Mutating a nanobody against a Gordonia cupin

The target is the Cupin 2 conserved barrel domain-containing protein from Gordonia.

Target sequence: MTARASNVAEWTEVGGLDAIEDGPRADRPLVKVEAREDGVTVVRIAFTGGQRMPDHQAAQPILIMGQHGRVEVNIAGTAVAVTPGRAVHIAANVRHELSAQDAASVTLLVLNSAEA

Starting nanobody, numbered sequentially along the chain: QVQLQESGGGLVQAGGSLRLSCAASGGTFEDYSMGWFRQAPGKEREFVAASIYPANLMYYADSVRGRFTISRDNAKNTVYLEMNSLKPEDTAVYYCAATKSDDPYALRPDDYAFWGQGTQVTVSS

In silico complex, binder last:
Amino acid sequence: MTARASNVAEWTEVGGLDAIEDGPRADRPLVKVEAREDGVTVVRIAFTGGQRMPDHQAAQPILIMGQHGRVEVNIAGTAVAVTPGRAVHIAANVRHELSAQDAASVTLLVLNSAEA
Amino acid sequence: QVQLQESGGGLVQAGGSLRLSCAASGGTFEDYSMGWFRQAPGKEREFVAASIYPANLMYYADSVRGRFTISRDNAKNTVYLEMNSLKPEDTAVYYCAATKSDDPYALRPDDYAFWGQGTQVTVSS
């Protein structure tokens, strides 16, 4: 029997994306990689009330999808509310920041381009 | 325990460019958040840029945004700082730093566990 080495699975289930944090986490939300797959890294960002991710950018395009509660995404001075059923796509290298007044969670998909 | 060594500093005229390199050894480089800091004479060490593992989030100080670019090459265990449109106020010792943390805000010197020796950048007017 030849062992299957270094191969990516044909499919992967990703669960727990709507989880929020139960206890205090300093001044910063939880950022956890839930899956790394071909073409996408799946990240859960979970806020307690009053937390924020300060102004930043990603080297790849991203999609931020609401999972629980409300996260405000500020992009070039425009505020977009991300709640369950809503998402925002942000191009590579576009500045943004996230904040939440109450417990909330979003899924961040980091989208690898064909040229990457 | 990762060890870091910066290179690429030097003297450059205002408006010029430099590329700093930071070679990492002794650890699993791709598991680290990497940052660049600088310290001018008589000032505290200040944040310049960071690449935050694993979401590849890039953070820049406002004073360098649009002029400096952080990047990393996991195959070479190296992080870079491409510095363009340099100004005399960019003159400082530049430090590479690393931490094995899932903290997306590793933007302060206290957030980093490992430090390089520093490389001098001097921008003449």

All structures and outcomes here are computed predictions, untested by experiment.

1. Problem: How would you describe the impact of Y59W/Y105R on binding? Solution: Negative, by prediction. In the starting design, the first incumbent, CDR2's Y59 rests against target P54, D55 and H56. CDR3's Y105 lies against target R28 and P54 and hydrogen-bonds with R28 and the R52 backbone. The variant cannot be placed reliably. Tryptophan may be too bulky, or arginine repelled by R28, but the two effects cannot be separated.

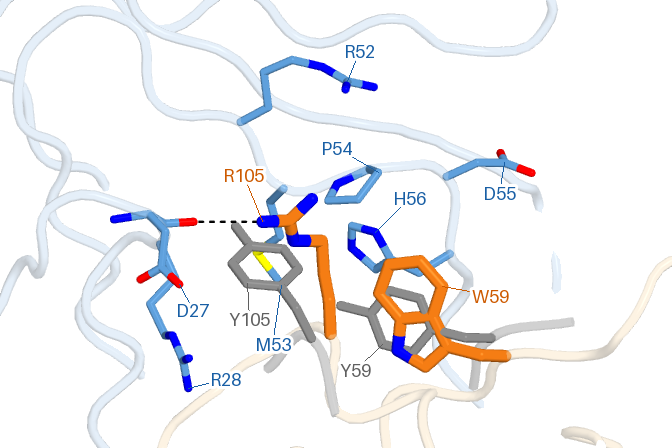
Y59W/Y105R near target R28, R52, P54, D55 and H56, with old side chains gray, new ones orange and target residues blue. The close-ups each come from a single predicted structure, whose polar contacts are dashed; the text follows the consensus of the predictions, so the two can differ.

2. Problem: Is the Y59Q variant predicted to bind less or more avidly than the incumbent? Solution: Less avidly, with no dependable binding geometry. Flexible, polar glutamine probably cannot replace the flat surface that tyrosine offers target P54 and H56.

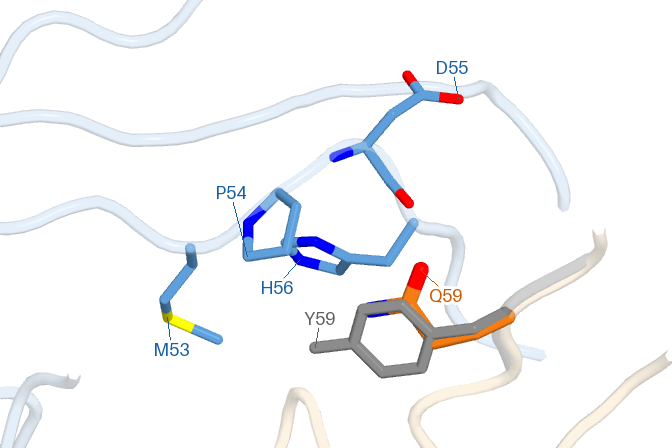
Y59Q overlaid on the incumbent's pose, beside target M53, P54, D55 and H56.

3. Problem: Is predicted binding worse or better with Y59L? Solution: Worse, and the variant's placement is uncertain. Leucine is hydrophobic but shorter and not aromatic, which suggests that hydrophobicity alone is insufficient against target P54 through H56.

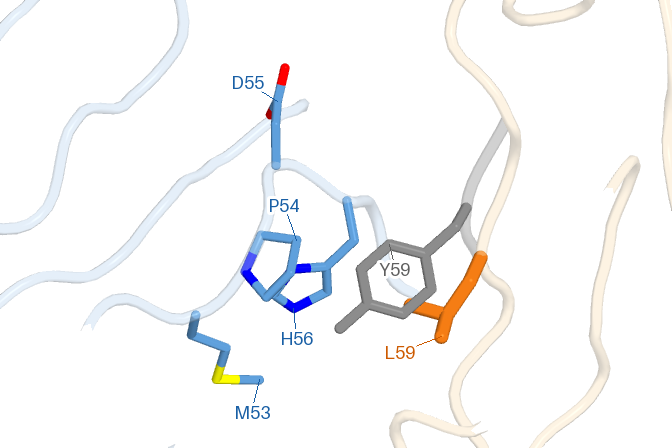
Y59L beside target M53, P54, D55 and H56.

4. Problem: What impact is Y53L/N56S expected to have on binding? Solution: A negative one. In the incumbent's CDR2, Y53 hydrogen-bonds to target R36, while N56 only grazes target Q57 and A59. Leucine cannot make that bond and serine has less reach, but without a trustworthy complex neither can be singled out.

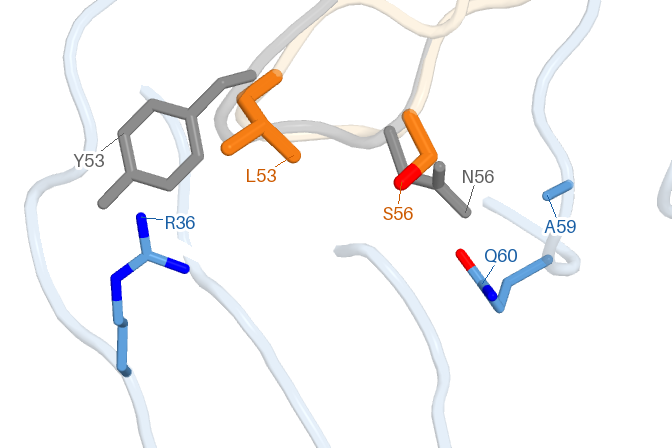
Y53L/N56S near target R36, A59 and Q60.

5. Problem: Does the Y53G variant bind less or more avidly than the incumbent? Solution: About equally avidly, as modelled, and the incumbent stays. Glycine loses the hydrogen bond to target R36 and makes no consistent contact. That bond therefore seems dispensable here, and the previous setback more likely comes from leucine itself, N56S or their combination.

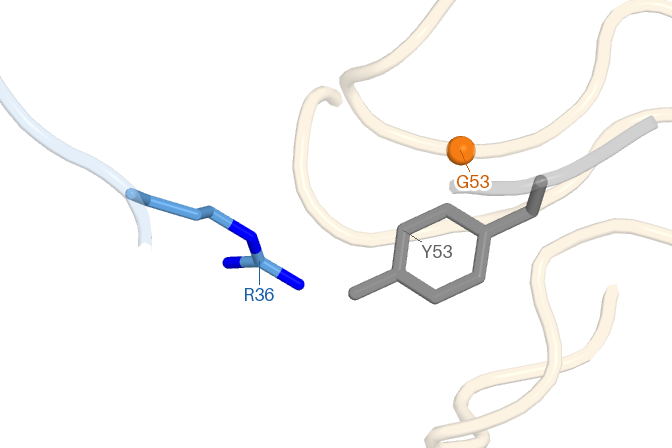
Y53G beside target R36.

6. Problem: Is binding worse or better with Y59A/Y105W? Solution: Worse in the prediction, which finds no convincing arrangement. Alanine removes the ring facing target P54 through H56, and tryptophan enlarges the one beside target R28. Earlier results at binder position 59 make alanine a sufficient suspect, so tryptophan's own effect remains unknown.

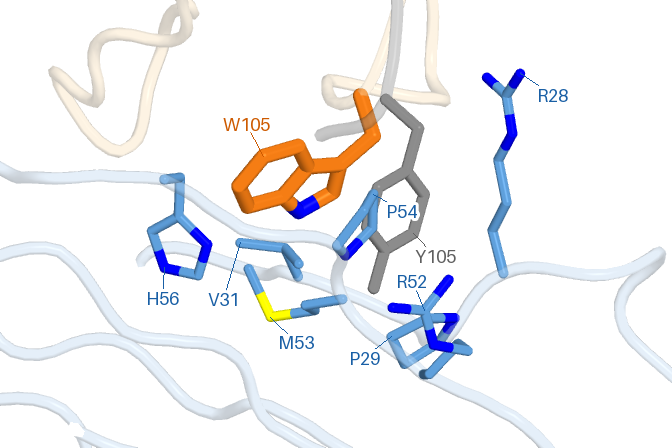
Y105W overlaid on the incumbent's pose, near target R28, P29, V31, R52 and P54.

7. Problem: How would you describe the impact of Y59L/D111W? Solution: Negative for predicted binding, with the docking unresolved. CDR3's D111 has no lasting target contact in the incumbent. Y59L is already unfavorable alone, and a large aromatic at binder position 111 does not rescue it.

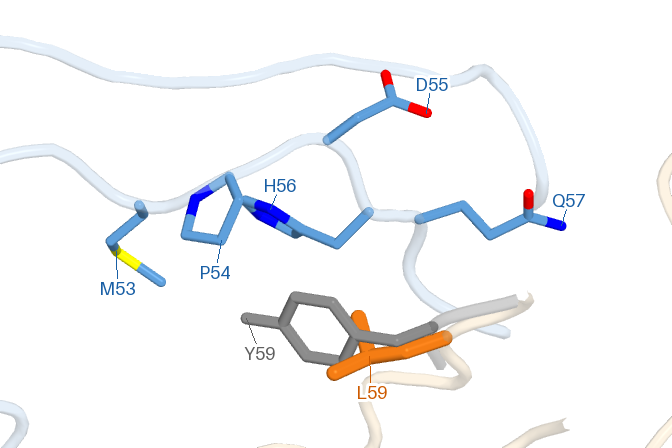
Y59L overlaid on the incumbent's pose, near target P54, D55, H56 and Q57.

8. Problem: Should we expect the L57T/D102Q variant to bind less or more avidly? Solution: Less avidly, and it has no well-defined position on the target. CDR2's L57 leans on target strand residues H56 and A58, and CDR3's D102 forms a salt bridge with target R25. The mutations shrink a nonpolar surface and remove a complementary charge, and either could matter.

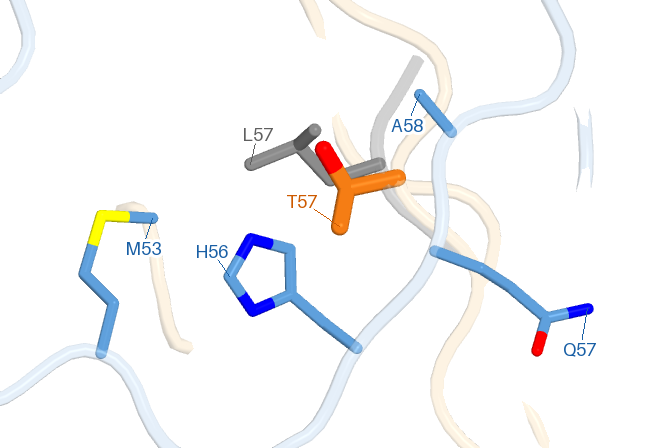
L57T near target M53, H56, Q57 and A58.

9. Problem: Is computed binding worse or better with R108Y? Solution: Worse. CDR3's R108 sits close to target R28, so removing its positive charge might seem helpful. Yet the variant yields no reliable complex, and the contacts do not explain why.

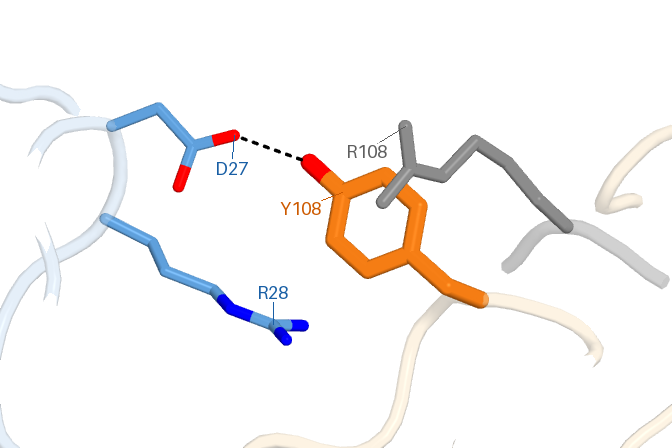
R108Y near target D27 and R28.

10. Problem: How does L57F/M58L affect predicted binding? Solution: Positively, and this variant becomes the incumbent. Where binder L57 meets target H56 and A58, F57 reaches V31, M53 and H56. Binder L58 preserves methionine's backbone hydrogen bond with target Q57 and its contacts with Q57 and A59, while binder P104 gains target P29. The larger ring plausibly covers the nonpolar strand surface better, though neither mutation is tried alone.

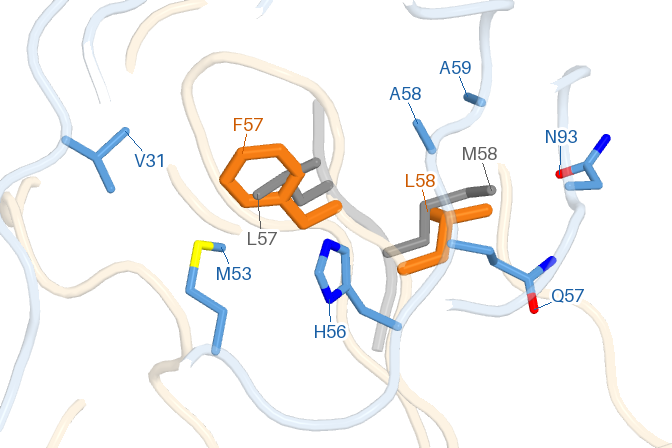
L57F/M58L near target V31, M53, H56, Q57, A58 and A59.

11. Problem: Does the D31G/L58F variant bind less or more avidly than the incumbent? Solution: Less avidly, the prediction says. CDR1 position 31 makes no persistent contact either way, and F58 keeps leucine's interactions with target Q57 and A59. However, the nanobody shifts. Its Y105 gains contacts with target R25, P29 and V31, but its D103 loses a salt bridge to target R28 and its P54 leaves target V31. These losses may outweigh the gains, and either mutation could cause the shift.

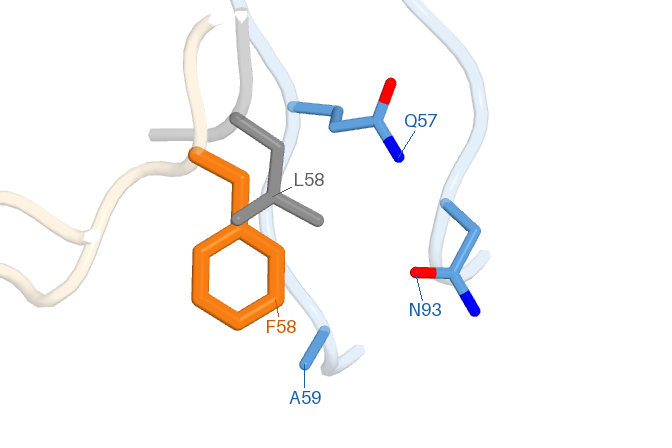
L58F beside target Q57, A59 and N93.

12. Problem: Is binding worse or better with P54R? Solution: Far worse, as modelled, with no credible docking. CDR2's P54 nestles against target V31 and V33. Arginine would put a long, charged chain on this nonpolar patch near target R36, and it gives up proline's restraint on the loop.

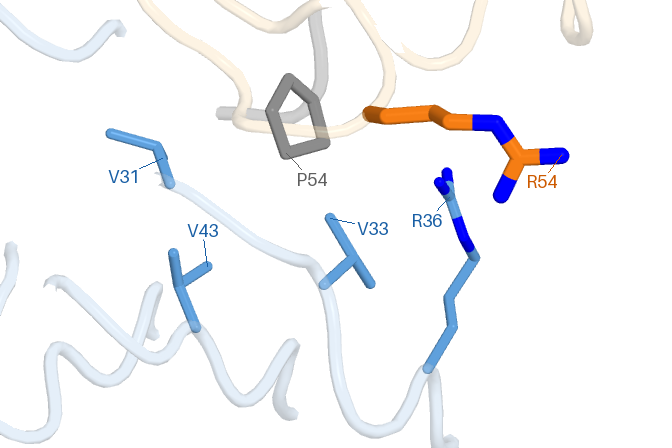
P54R near target V31, V33, R36 and V43.

13. Problem: How would you describe the expected impact of Y59D on binding? Solution: Strongly negative, and the placement becomes unreliable. Aspartate removes the ring lying against target P54 through H56 and brings a negative charge near target D55, probably compounding lost packing with repulsion.

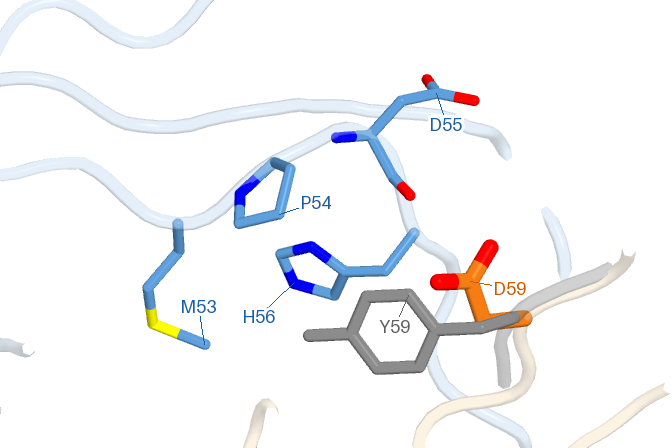
Y59D overlaid on the incumbent's pose, beside target M53, P54, D55 and H56.

14. Problem: Is the A55Y variant predicted to bind less or more avidly? Solution: More avidly, making it the incumbent. CDR2's A55 only brushes target L108 and V110, whereas Y55 covers target V31, V33 and V43 and hydrogen-bonds to the V31 backbone. Tyrosine apparently fills underused nonpolar surface while satisfying its hydroxyl. Binder Y53, N56 and Y105 also gain hydrogen bonds, to target R36, A59 and R25 respectively, while binder P54, Y59 and D103 lose some packing.

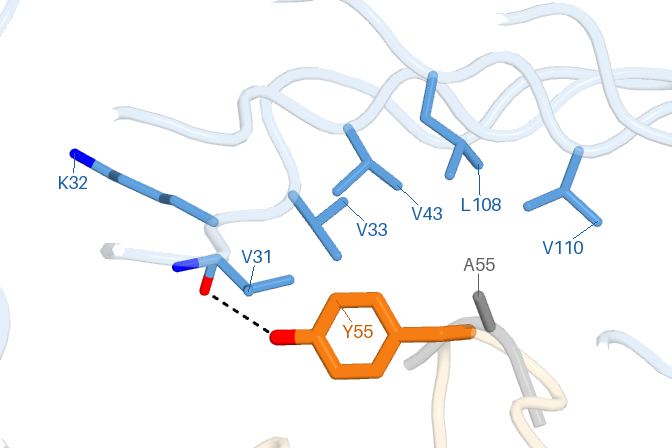
A55Y near target V31, V33, V43, L108 and V110.

15. Problem: Is predicted binding worse or better with P54R/Y59R? Solution: Far worse, and no settled complex emerges. In the incumbent, binder P54 touches target V33 and binder Y59 touches target H56. Both rings give way to flexible, charged chains. P54R alone is very damaging in the earlier design, so this says little about Y59R.

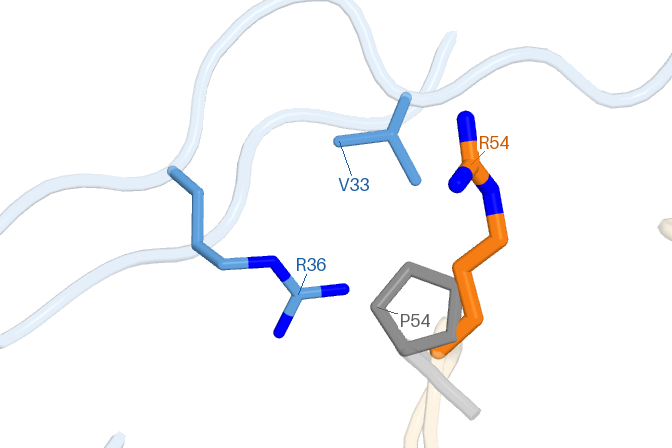
P54R beside target V33 and R36.

16. Problem: What is the impact of N56Q on binding? Solution: Positive, by prediction, and the mutation is carried forward. Binder Q56 retains asparagine's backbone hydrogen bond with target A59, adds hydrogen bonds to target Q60 and N112, and lies against Q60. The extra methylene seems to bring the amide within reach of these loop residues. Binder F57 regains target V31, although a salt bridge from binder D111 to target R25 disappears.

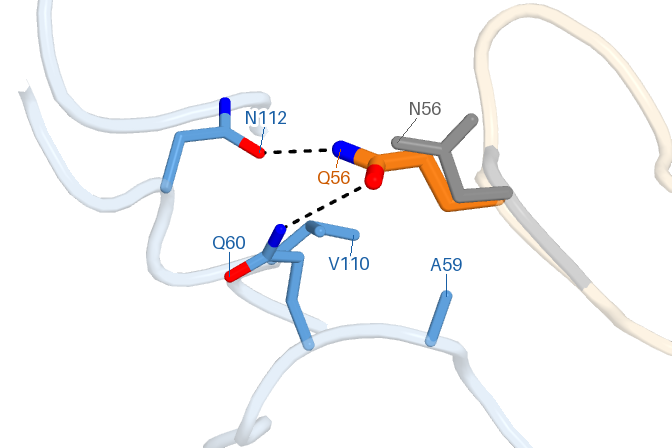
N56Q near target A59, Q60, V110 and N112.

17. Problem: On this incumbent, does Y59Q make modelled binding less or more avid? Solution: Less avid. Tyrosine rests on target H56, while glutamine only skims D55 and H56. Binder F57 also loses target V31, and binder D103 and Y105 lose their salt bridge and packing, respectively, with target R25. The ring may help seat both loops.

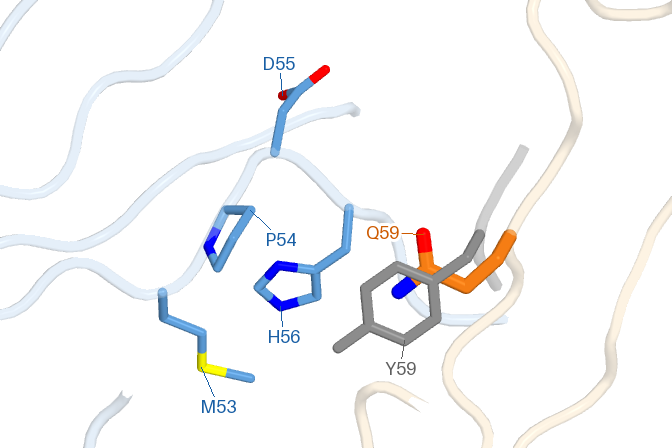
Y59Q beside target M53, P54, D55 and H56.

18. Problem: Is binding expected to be worse or better with Q56N/D103Q? Solution: Worse, so the incumbent stays. Binder N56 keeps the backbone bond with target A59 but loses target Q60 and N112. Binder Q103 trades the salt bridge with target R25 for a hydrogen bond and packing with R28, and other contacts rearrange. Undoing the favorable N56Q could account for the decline, leaving D103Q's share uncertain.

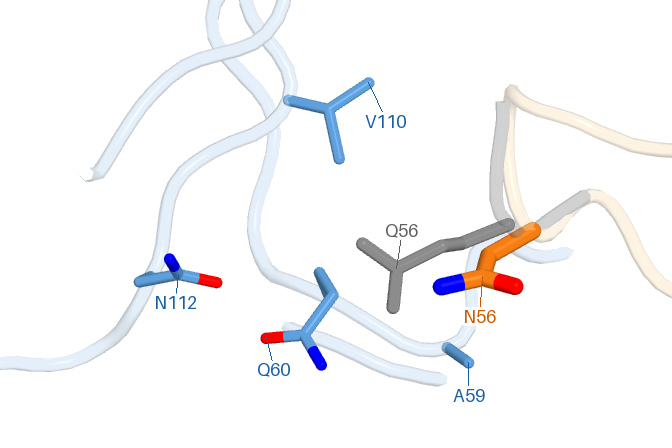
Q56N near target A59, Q60, V110 and N112.

The best design overall carries A55Y/N56Q/L57F/M58L, all in CDR2. It is predicted to bind far better than the start, with a confidently modelled interface.

Final nanobody: QVQLQESGGGLVQAGGSLRLSCAASGGTFEDYSMGWFRQAPGKEREFVAASIYPYQFLYYADSVRGRFTISRDNAKNTVYLEMNSLKPEDTAVYYCAATKSDDPYALRPDDYAFWGQGTQVTVSS

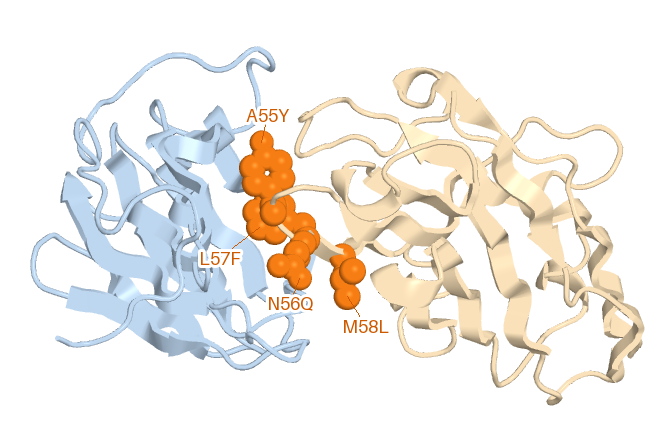
The final complex, with the target pale blue, the nanobody pale orange and side chains that differ from the start as orange spheres.

For this target, the predictions favor an interface carried by binder positions 54 to 59. They favor proline at 54 against target V33, tyrosine at 55 over target V31, V33 and V43, and glutamine at 56 reaching target Q60 and N112. Phenylalanine at 57 covers target V31, M53, H56 and L108, and is favored together with leucine at 58, whose backbone pairs with target Q57. Tyrosine at 59, against target H56, fares better than every replacement tried.

Around this core, the favored design keeps salt bridges from binder D103 to target R25 and from framework R65 to target D55, with binder P104 on target V31 and Y105 against target R25 and R28, though none of these is tested alone. Binder Y53 appears dispensable in the starting design. The predictions argue most strongly against arginine at binder position 54 and aspartate at 59, and also against other nonaromatic residues at 59, shortening Q56 and replacing binder R108 with tyrosine.